User: A tryptophan sits among several lysines at this site on a capsid protein from a viral metagenome. What suits a minibinder here?

The target: MLADYSSLEQEIENAPEPKILPRGTEVKARIIVVRAGISDKNGAGYFSPVFDVPDDPLVKEFNAFFWDLADRDKLEEKAAFSAMRNFKNFAAAFDIDYSRPFSWEDDLVGKEGWLIVGVKKSDEYGDQNTVSKYLARR

The starting binder: SEFDDMGDYQQDILIEIAEEAGILTEKQADSLYDAVEDNDGVLPDSSARLLSRAARRARRSRRARRIARRLAEEKGDEDYQDIYDYLFNN

In silico complex, binder last:
Amino acid sequence: MLADYSSLEQEIENAPEPKILPRGTEVKARIIVVRAGISDKNGAGYFSPVFDVPDDPLVKEFNAFFWDLADRDKLEEKAAFSAMRNFKNFAAAFDIDYSRPFSWEDDLVGKEGWLIVGVKKSDEYGDQNTVSKYLARR
Amino acid sequence: SEFDDMGDYQQDILIEIAEEAGILTEKQADSLYDAVEDNDGVLPDSSARLLSRAARRARRSRRARRIARRLAEEKGDEDYQDIYDYLFNN
Repeated sequence: MLADYSSLEQEIENAPEPKILPRGTEVKARIIVVRAGISDKNGAGYFSPVFDVPDDPLVKEFNAFFWDLADRDKLEEKAAFSAMRNFKNFAAAFDIDYSRPFSWEDDLVGKEGWLIVGVKKSDEYGDQNTVSKYLARR
Repeated sequence: SEFDDMGDYQQDILIEIAEEAGILTEKQADSLYDAVEDNDGVLPDSSARLLSRAARRARRSRRARRIARRLAEEKGDEDYQDIYDYLFNN
């Protein structure tokens, strides 16, 4: 079966590129998937929520990184404390109830929260948004 | 380091002020932004030393003070005000 997109040539050529938000931009973000893994460096588990911006679908998806707090004993003391604070701020922003068991991969998708983006530059992967600050009470 | 109790966003603000004031080059600022992100705000010693030197120079800079005040006024943001105070109202 042949695809015939010849009537769409101009629309295809004019398709917008994904965009990176300027550092300091405040947006409402939505969790679309959570990835999980184990660090080769210290054996600690981690979770990486992936965000989109519902109000601007052209924004390139971006992610954050959270150590699995169950593995905090595998981190240096300062890093474990930072990981706890980082999760606290994320949970407040996205209304995550950690007072009872929850699934990162199953229970968080679709949740929204306000945040301020940063930008990480990479020669290999290009510019990527990061989360600079989670905003509670929006 | 002196930045251990300073949040990631506040570290980003300090870098922003220092770069705009000409105290940090674009490459230095980019390296510091990456270090903040890559380390969850627990800066490596080399990055902490660079940012500490930048903060000391910013404290003596009229240009950095004007930039920091302008940003605090424009953003209306407690974190920008906190960094202004950290630099200029100890």

Expert: We can compare candidates with the working design, the best so far. Every structure and binding effect here is computed, not measured.

User: True or false: the binder with Ser1Asp and Glu37Thr binds less tightly than the start.

Expert: False; predicted binding is roughly equal, so the start stays. Binder position 1 still grazes target Lys78, and threonine rests against target Thr130 as glutamate does.

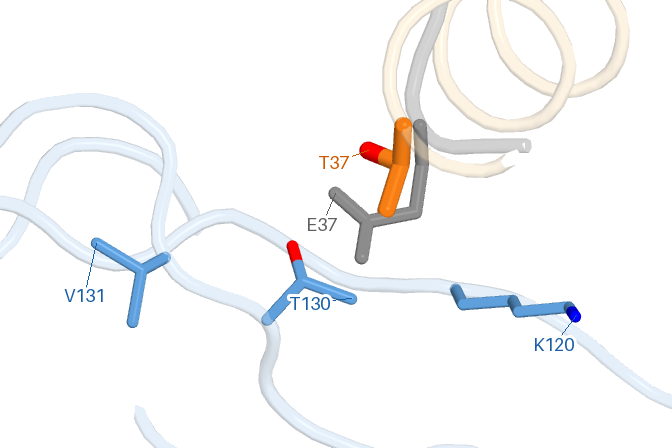
Glu37Thr, with the old side chain gray, the new one orange, and target Lys120, Thr130 and Val131 blue. Throughout, dashed lines are the polar contacts of just the one model drawn; the text follows the consensus of the predictions, so the two can differ.

User: If the working design acquires Asp40Gln, which way does binding move?

Expert: Probably nowhere, by prediction. This loop residue hydrogen-bonds to target Ser82 through its backbone, which either side chain allows.

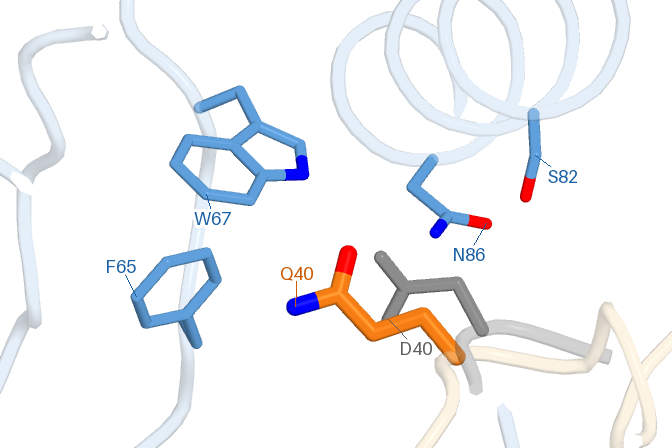
Asp40Gln beside target Phe65, Trp67, Ser82 and Asn86.

User: Rank Tyr33Gly against the working design.

Expert: The working design is predicted to bind more strongly. Its Tyr33, in helix 2, lies against target Arg23, while the candidate has no reliable placement. Glycine removes the ring and may loosen the helix.

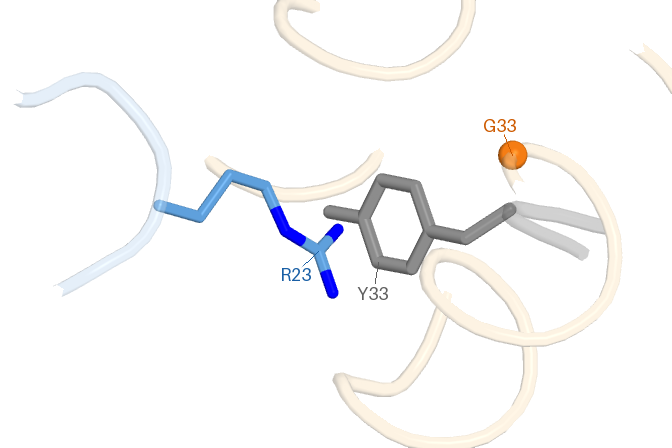
Tyr33Gly beside target Arg23.

User: True or false: Asp12Glu weakens binding.

Expert: True, as modelled. Binder Asp12, in helix 1, hydrogen-bonds to target Ser132. Glutamate keeps the charge but may overreach, though its pose is too uncertain to tell.

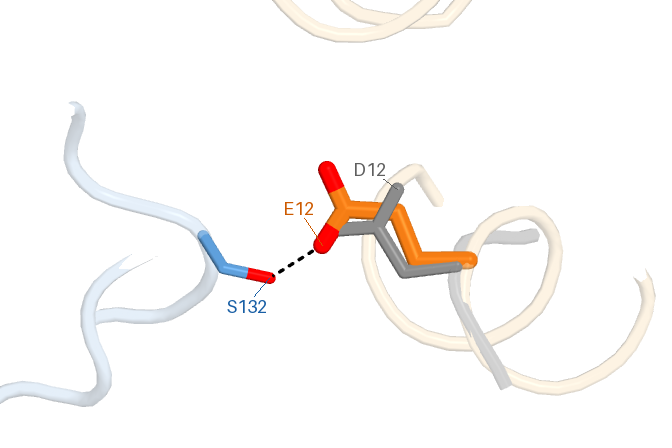
Asp12Glu beside target Ser132.

User: Where would Asp40Gly send binding?

Expert: Downward, the prediction says, with no dependable pose. Glycine could still make the backbone bond to target Ser82, so added loop flexibility may be the cost.

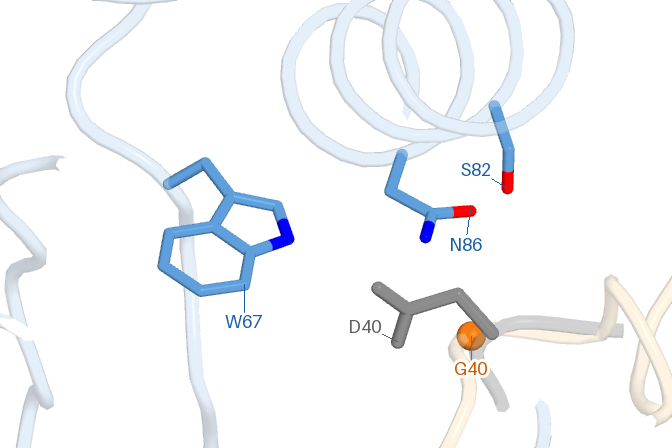
Asp40Gly near target Trp67, Ser82 and Asn86.

User: Which binds more strongly, Glu37Ser or the working design?

Expert: The candidate is predicted far stronger and becomes the working design. Serine keeps the contact with target Thr130, although binder Glu26 loses its salt bridge to target Lys121. A small side chain may fit better than glutamate or branched threonine; the contacts alone don't explain the gain.

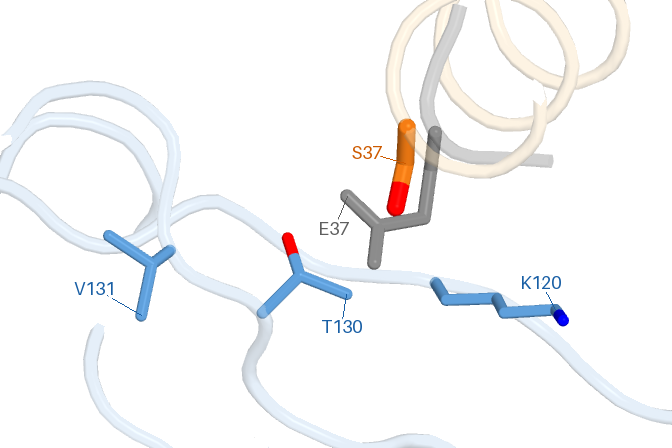
Glu37Ser near target Lys120, Thr130 and Val131.

User: True or false: Tyr9Thr binds less tightly.

Expert: True, far less in the prediction, and it finds no convincing pose. Binder Tyr9 nestles against target Ile116, Ser132 and Lys133, a surface threonine is probably too short to cover.

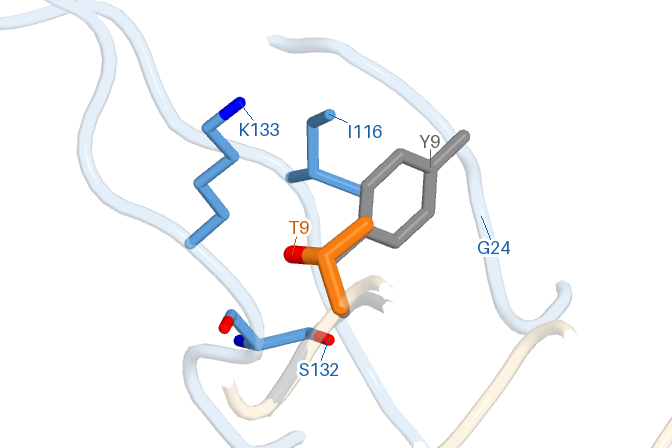
Tyr9Thr laid onto the earlier design's pose, near target Ile116, Ser132 and Lys133.

User: Suppose Tyr33Thr and Ser37Thr arrive together?

Expert: Predicted binding falls steeply, and the placement becomes uncertain. The contacts with target Arg23 and Thr130 are both at stake, so neither edit can take the blame alone.

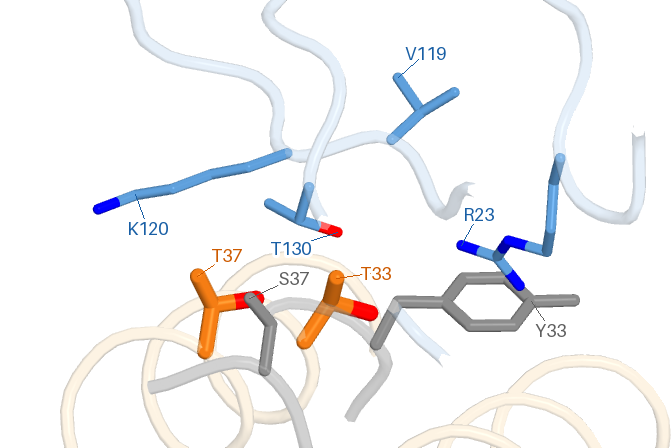
Tyr33Thr and Ser37Thr near target Arg23 and Thr130.

User: How does Ser1Asp with Asp79Glu rank?

Expert: Far below the working design in computed binding. Binder position 1 loses its faint touch on target Lys78, but Glu79 keeps the salt bridge to target Lys133 and adds packing, as binder Asp4 does against Lys78. These contacts don't explain the drop.

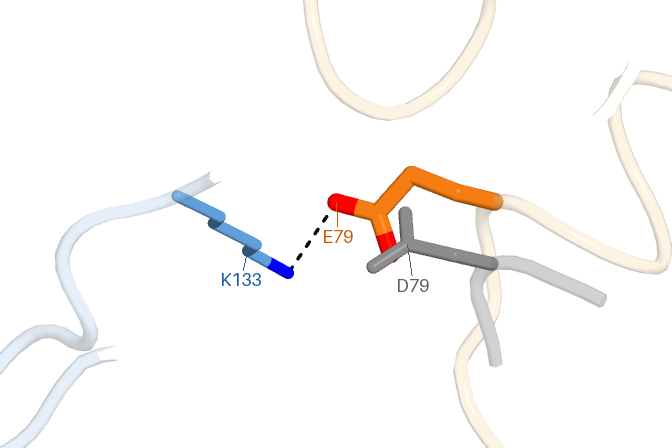
Asp79Glu beside target Lys133.

User: True or false: Asp4Gly with Asp40Arg loosens binding.

Expert: True, by a large predicted margin, with no trustworthy pose. Binder Asp4 pairs with target Lys78, and Asp40 bonds to target Ser82 and Asn86. Removing two acids and adding arginine plausibly suits this positive surface poorly.

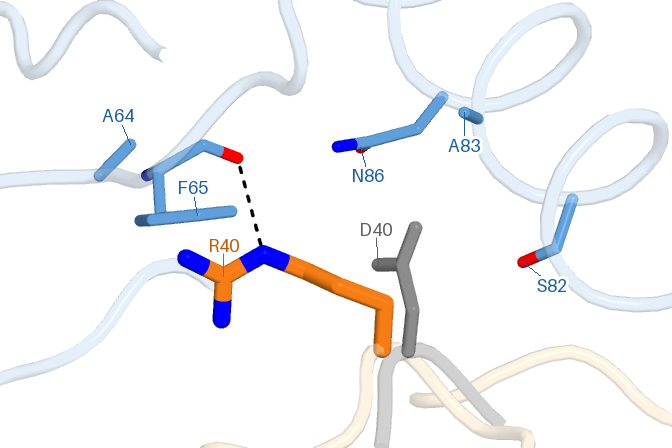
Asp40Arg near target Phe65, Ser82 and Asn86.

User: Which way would Tyr33Ile move binding?

Expert: Sharply downward, as computed, and no clear pose emerges. Isoleucine is hydrophobic but lacks the flat face that probably suits target Arg23.

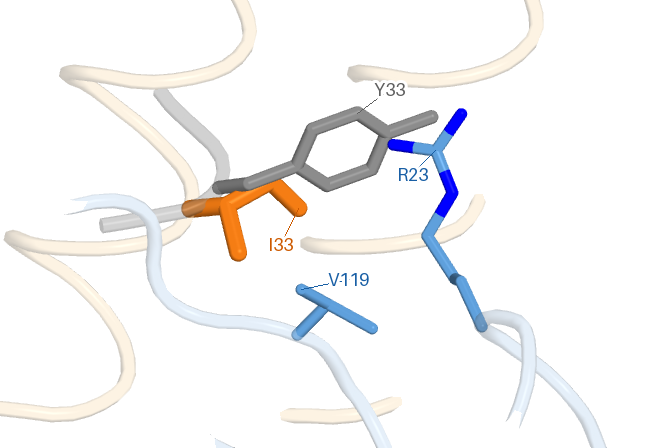
Tyr33Ile near target Arg23 and Val119.

User: Rank Asp34Asn against the working design.

Expert: The candidate is predicted much stronger and is carried forward. Asparagine keeps the hydrogen bond to the backbone of target Lys121 and adds packing against target Lys120. A neutral amide may sit against this strand more easily, being cheaper to strip of water.

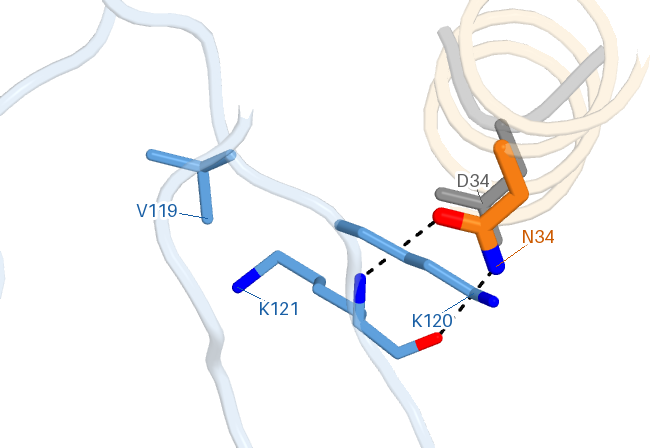
Asp34Asn near target Val119, Lys120 and Lys121.

User: True or false: Ser1Gly with Asp4Leu binds less tightly.

Expert: True; modelled binding is far weaker. Both positions lose touch with target Lys78. Losing binder Asp4's salt bridge and packing seems the likelier cause, though the edits aren't separated.

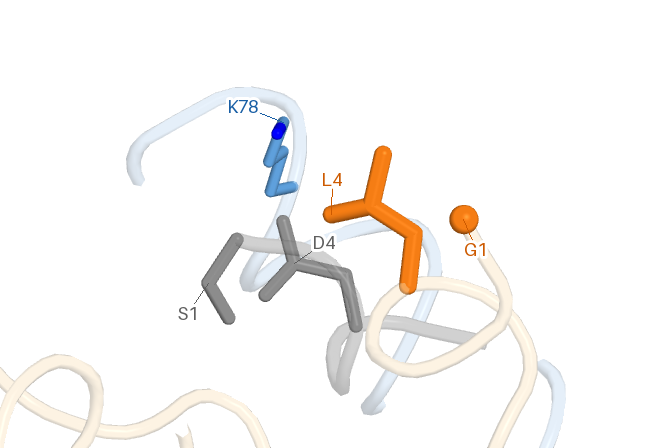
Asp4Leu and Ser1Gly near target Lys78.

User: What if the working design acquires Asp5Gly and Asp40Gln?

Expert: Expected binding rises, and both edits are kept. Position 5 gives up a faint contact with target Arg85. Gln40 retains the backbone bond to target Ser82, adds one to Asn86 and leans on Phe65. Asp40Gln alone is neutral in the starting binder, so the gain may depend on Gly5 or the intervening edits.

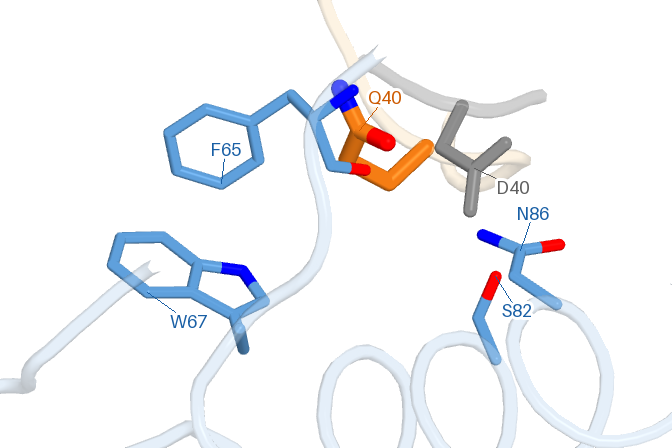
Asp40Gln among target Phe65, Trp67, Ser82 and Asn86.

User: Which is stronger, Asp8Met with Tyr9Phe or the working design?

Expert: The candidate, by prediction, and it takes over. Met8 brushes target Asn86 and Val131 as well as Ser132, while Phe9 keeps tyrosine's contacts. Binder Asp77 gains packing on target Ile116 and Lys133 and a salt bridge to the latter, while binder Asp38 and Val42 lose packing. Neither edit earns sole credit.

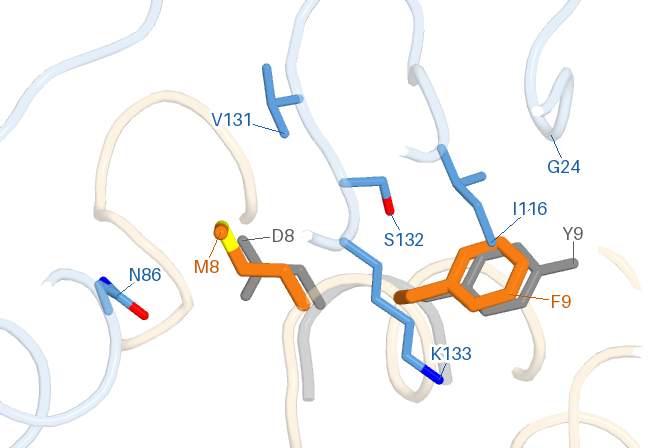
Tyr9Phe and Asp8Met near target Asn86, Ile116, Val131, Ser132 and Lys133.

User: True or false: Phe9Tyr with Asp82Asn weakens binding.

Expert: False; computed binding is about equal, so neither is kept. Both rings make the same contacts, and position 82 has no lasting one. Binder Asp77 loses its contacts, suggesting they are dispensable.

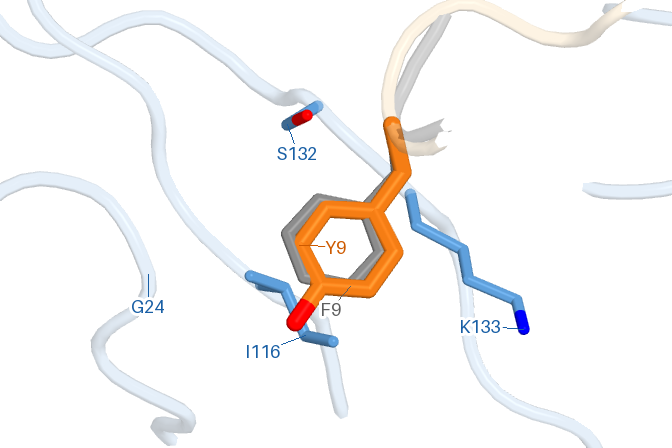
Phe9Tyr near target Ile116, Ser132 and Lys133.

User: Where would Tyr33Gln with Asn34Arg take binding?

Expert: Downward, as modelled. Arg34 preserves the contacts with target Lys120 and Lys121, but Gln33 only skims target Arg23 and Val119. The missing ring is a plausible cause, although the binder's own Asp77 and Glu26 also come close and may repel.

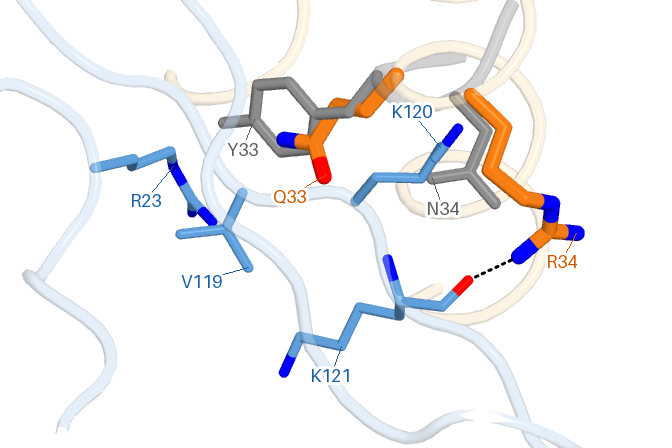
Asn34Arg and Tyr33Gln near target Arg23, Val119, Lys120 and Lys121.

User: Rank Tyr33Asp with Gln40Trp.

Expert: The working design is predicted far stronger. Binder Asp33 and Glu19 form salt bridges to target Arg23, but the ring's packing is gone. Trp40 still meets target Phe65 and Ser82 but loses the bond to Asn86. The new charge pairs apparently cannot compensate.

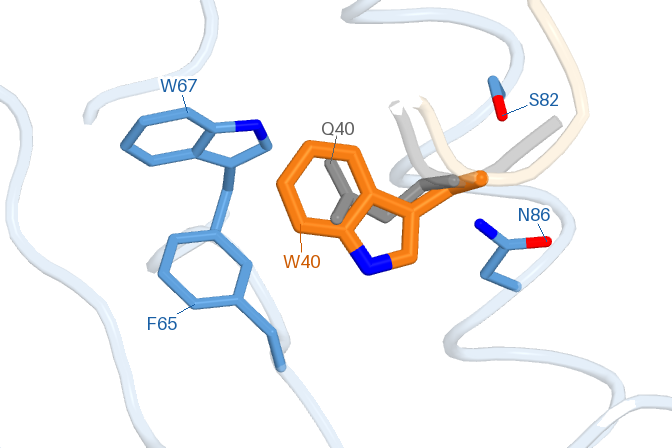
Gln40Trp near target Phe65, Trp67, Ser82 and Asn86.

User: True or false: Gly5Gln binds less tightly.

Expert: False; predicted binding is roughly level, and Gly5 stays. Either residue at most grazes target Arg85, and binder Gln40 loses its backbone bond to target Asn86 without evident cost.

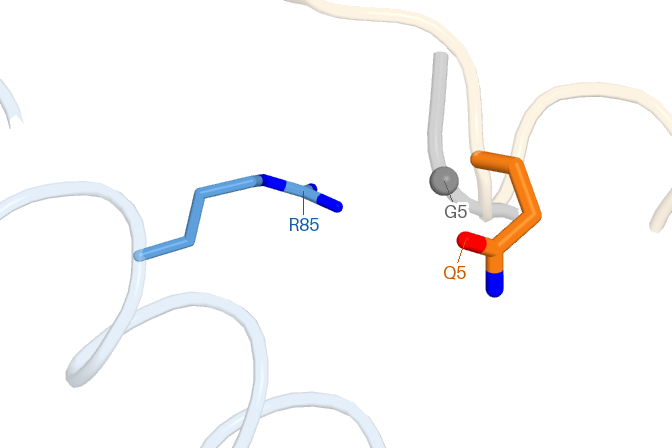
Gly5Gln beside target Arg85.

User: Which design ranks best overall?

Expert: The one carrying Asp5Gly, Asp8Met, Tyr9Phe, Asp34Asn, Glu37Ser and Asp40Gln. It is predicted to bind far better than the start, with a confidently modelled interface.

Its sequence: SEFDGMGMFQQDILIEIAEEAGILTEKQADSLYNAVSDNQGVLPDSSARLLSRAARRARRSRRARRIARRLAEEKGDEDYQDIYDYLFNN

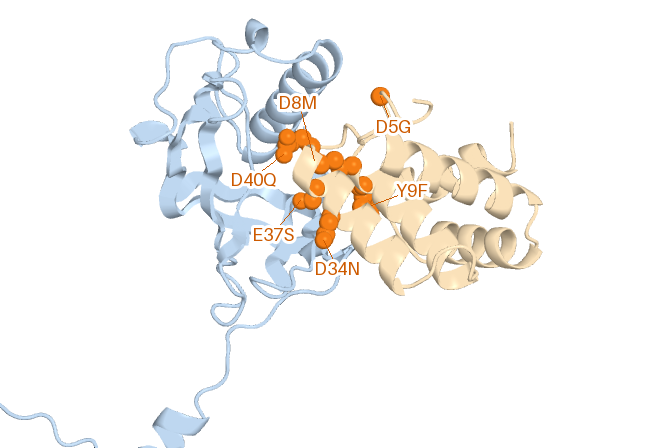
The final complex, with the target pale blue, the binder pale orange and side chains that differ from the start as orange spheres.

User: What does this target want from a binder?

Expert: The predictions favor two aromatic anchors: phenylalanine or tyrosine at binder position 9, against target Ile116, Ser132 and Lys133, and tyrosine at 33, against target Arg23. Along the target's strands they favor compact polar residues, with binder Asp12 at Ser132, Asn34 at Lys120 and Lys121, and Ser37 at Thr130. Binder Gln40, accompanied by Gly5, suits the patch around target Phe65 and Ser82.

Binder acids meet the target's lysines: Asp4 pairs with Lys78, Asp38 with Lys120, and Asp77, Glu78 and Asp79 with Lys133. The predictions disfavor removing either ring, lengthening Asp12 or putting glycine at 40. On the weaker evidence of paired edits, they also disfavor losing Asp4, lengthening Asp79, and arginine or tryptophan at 40.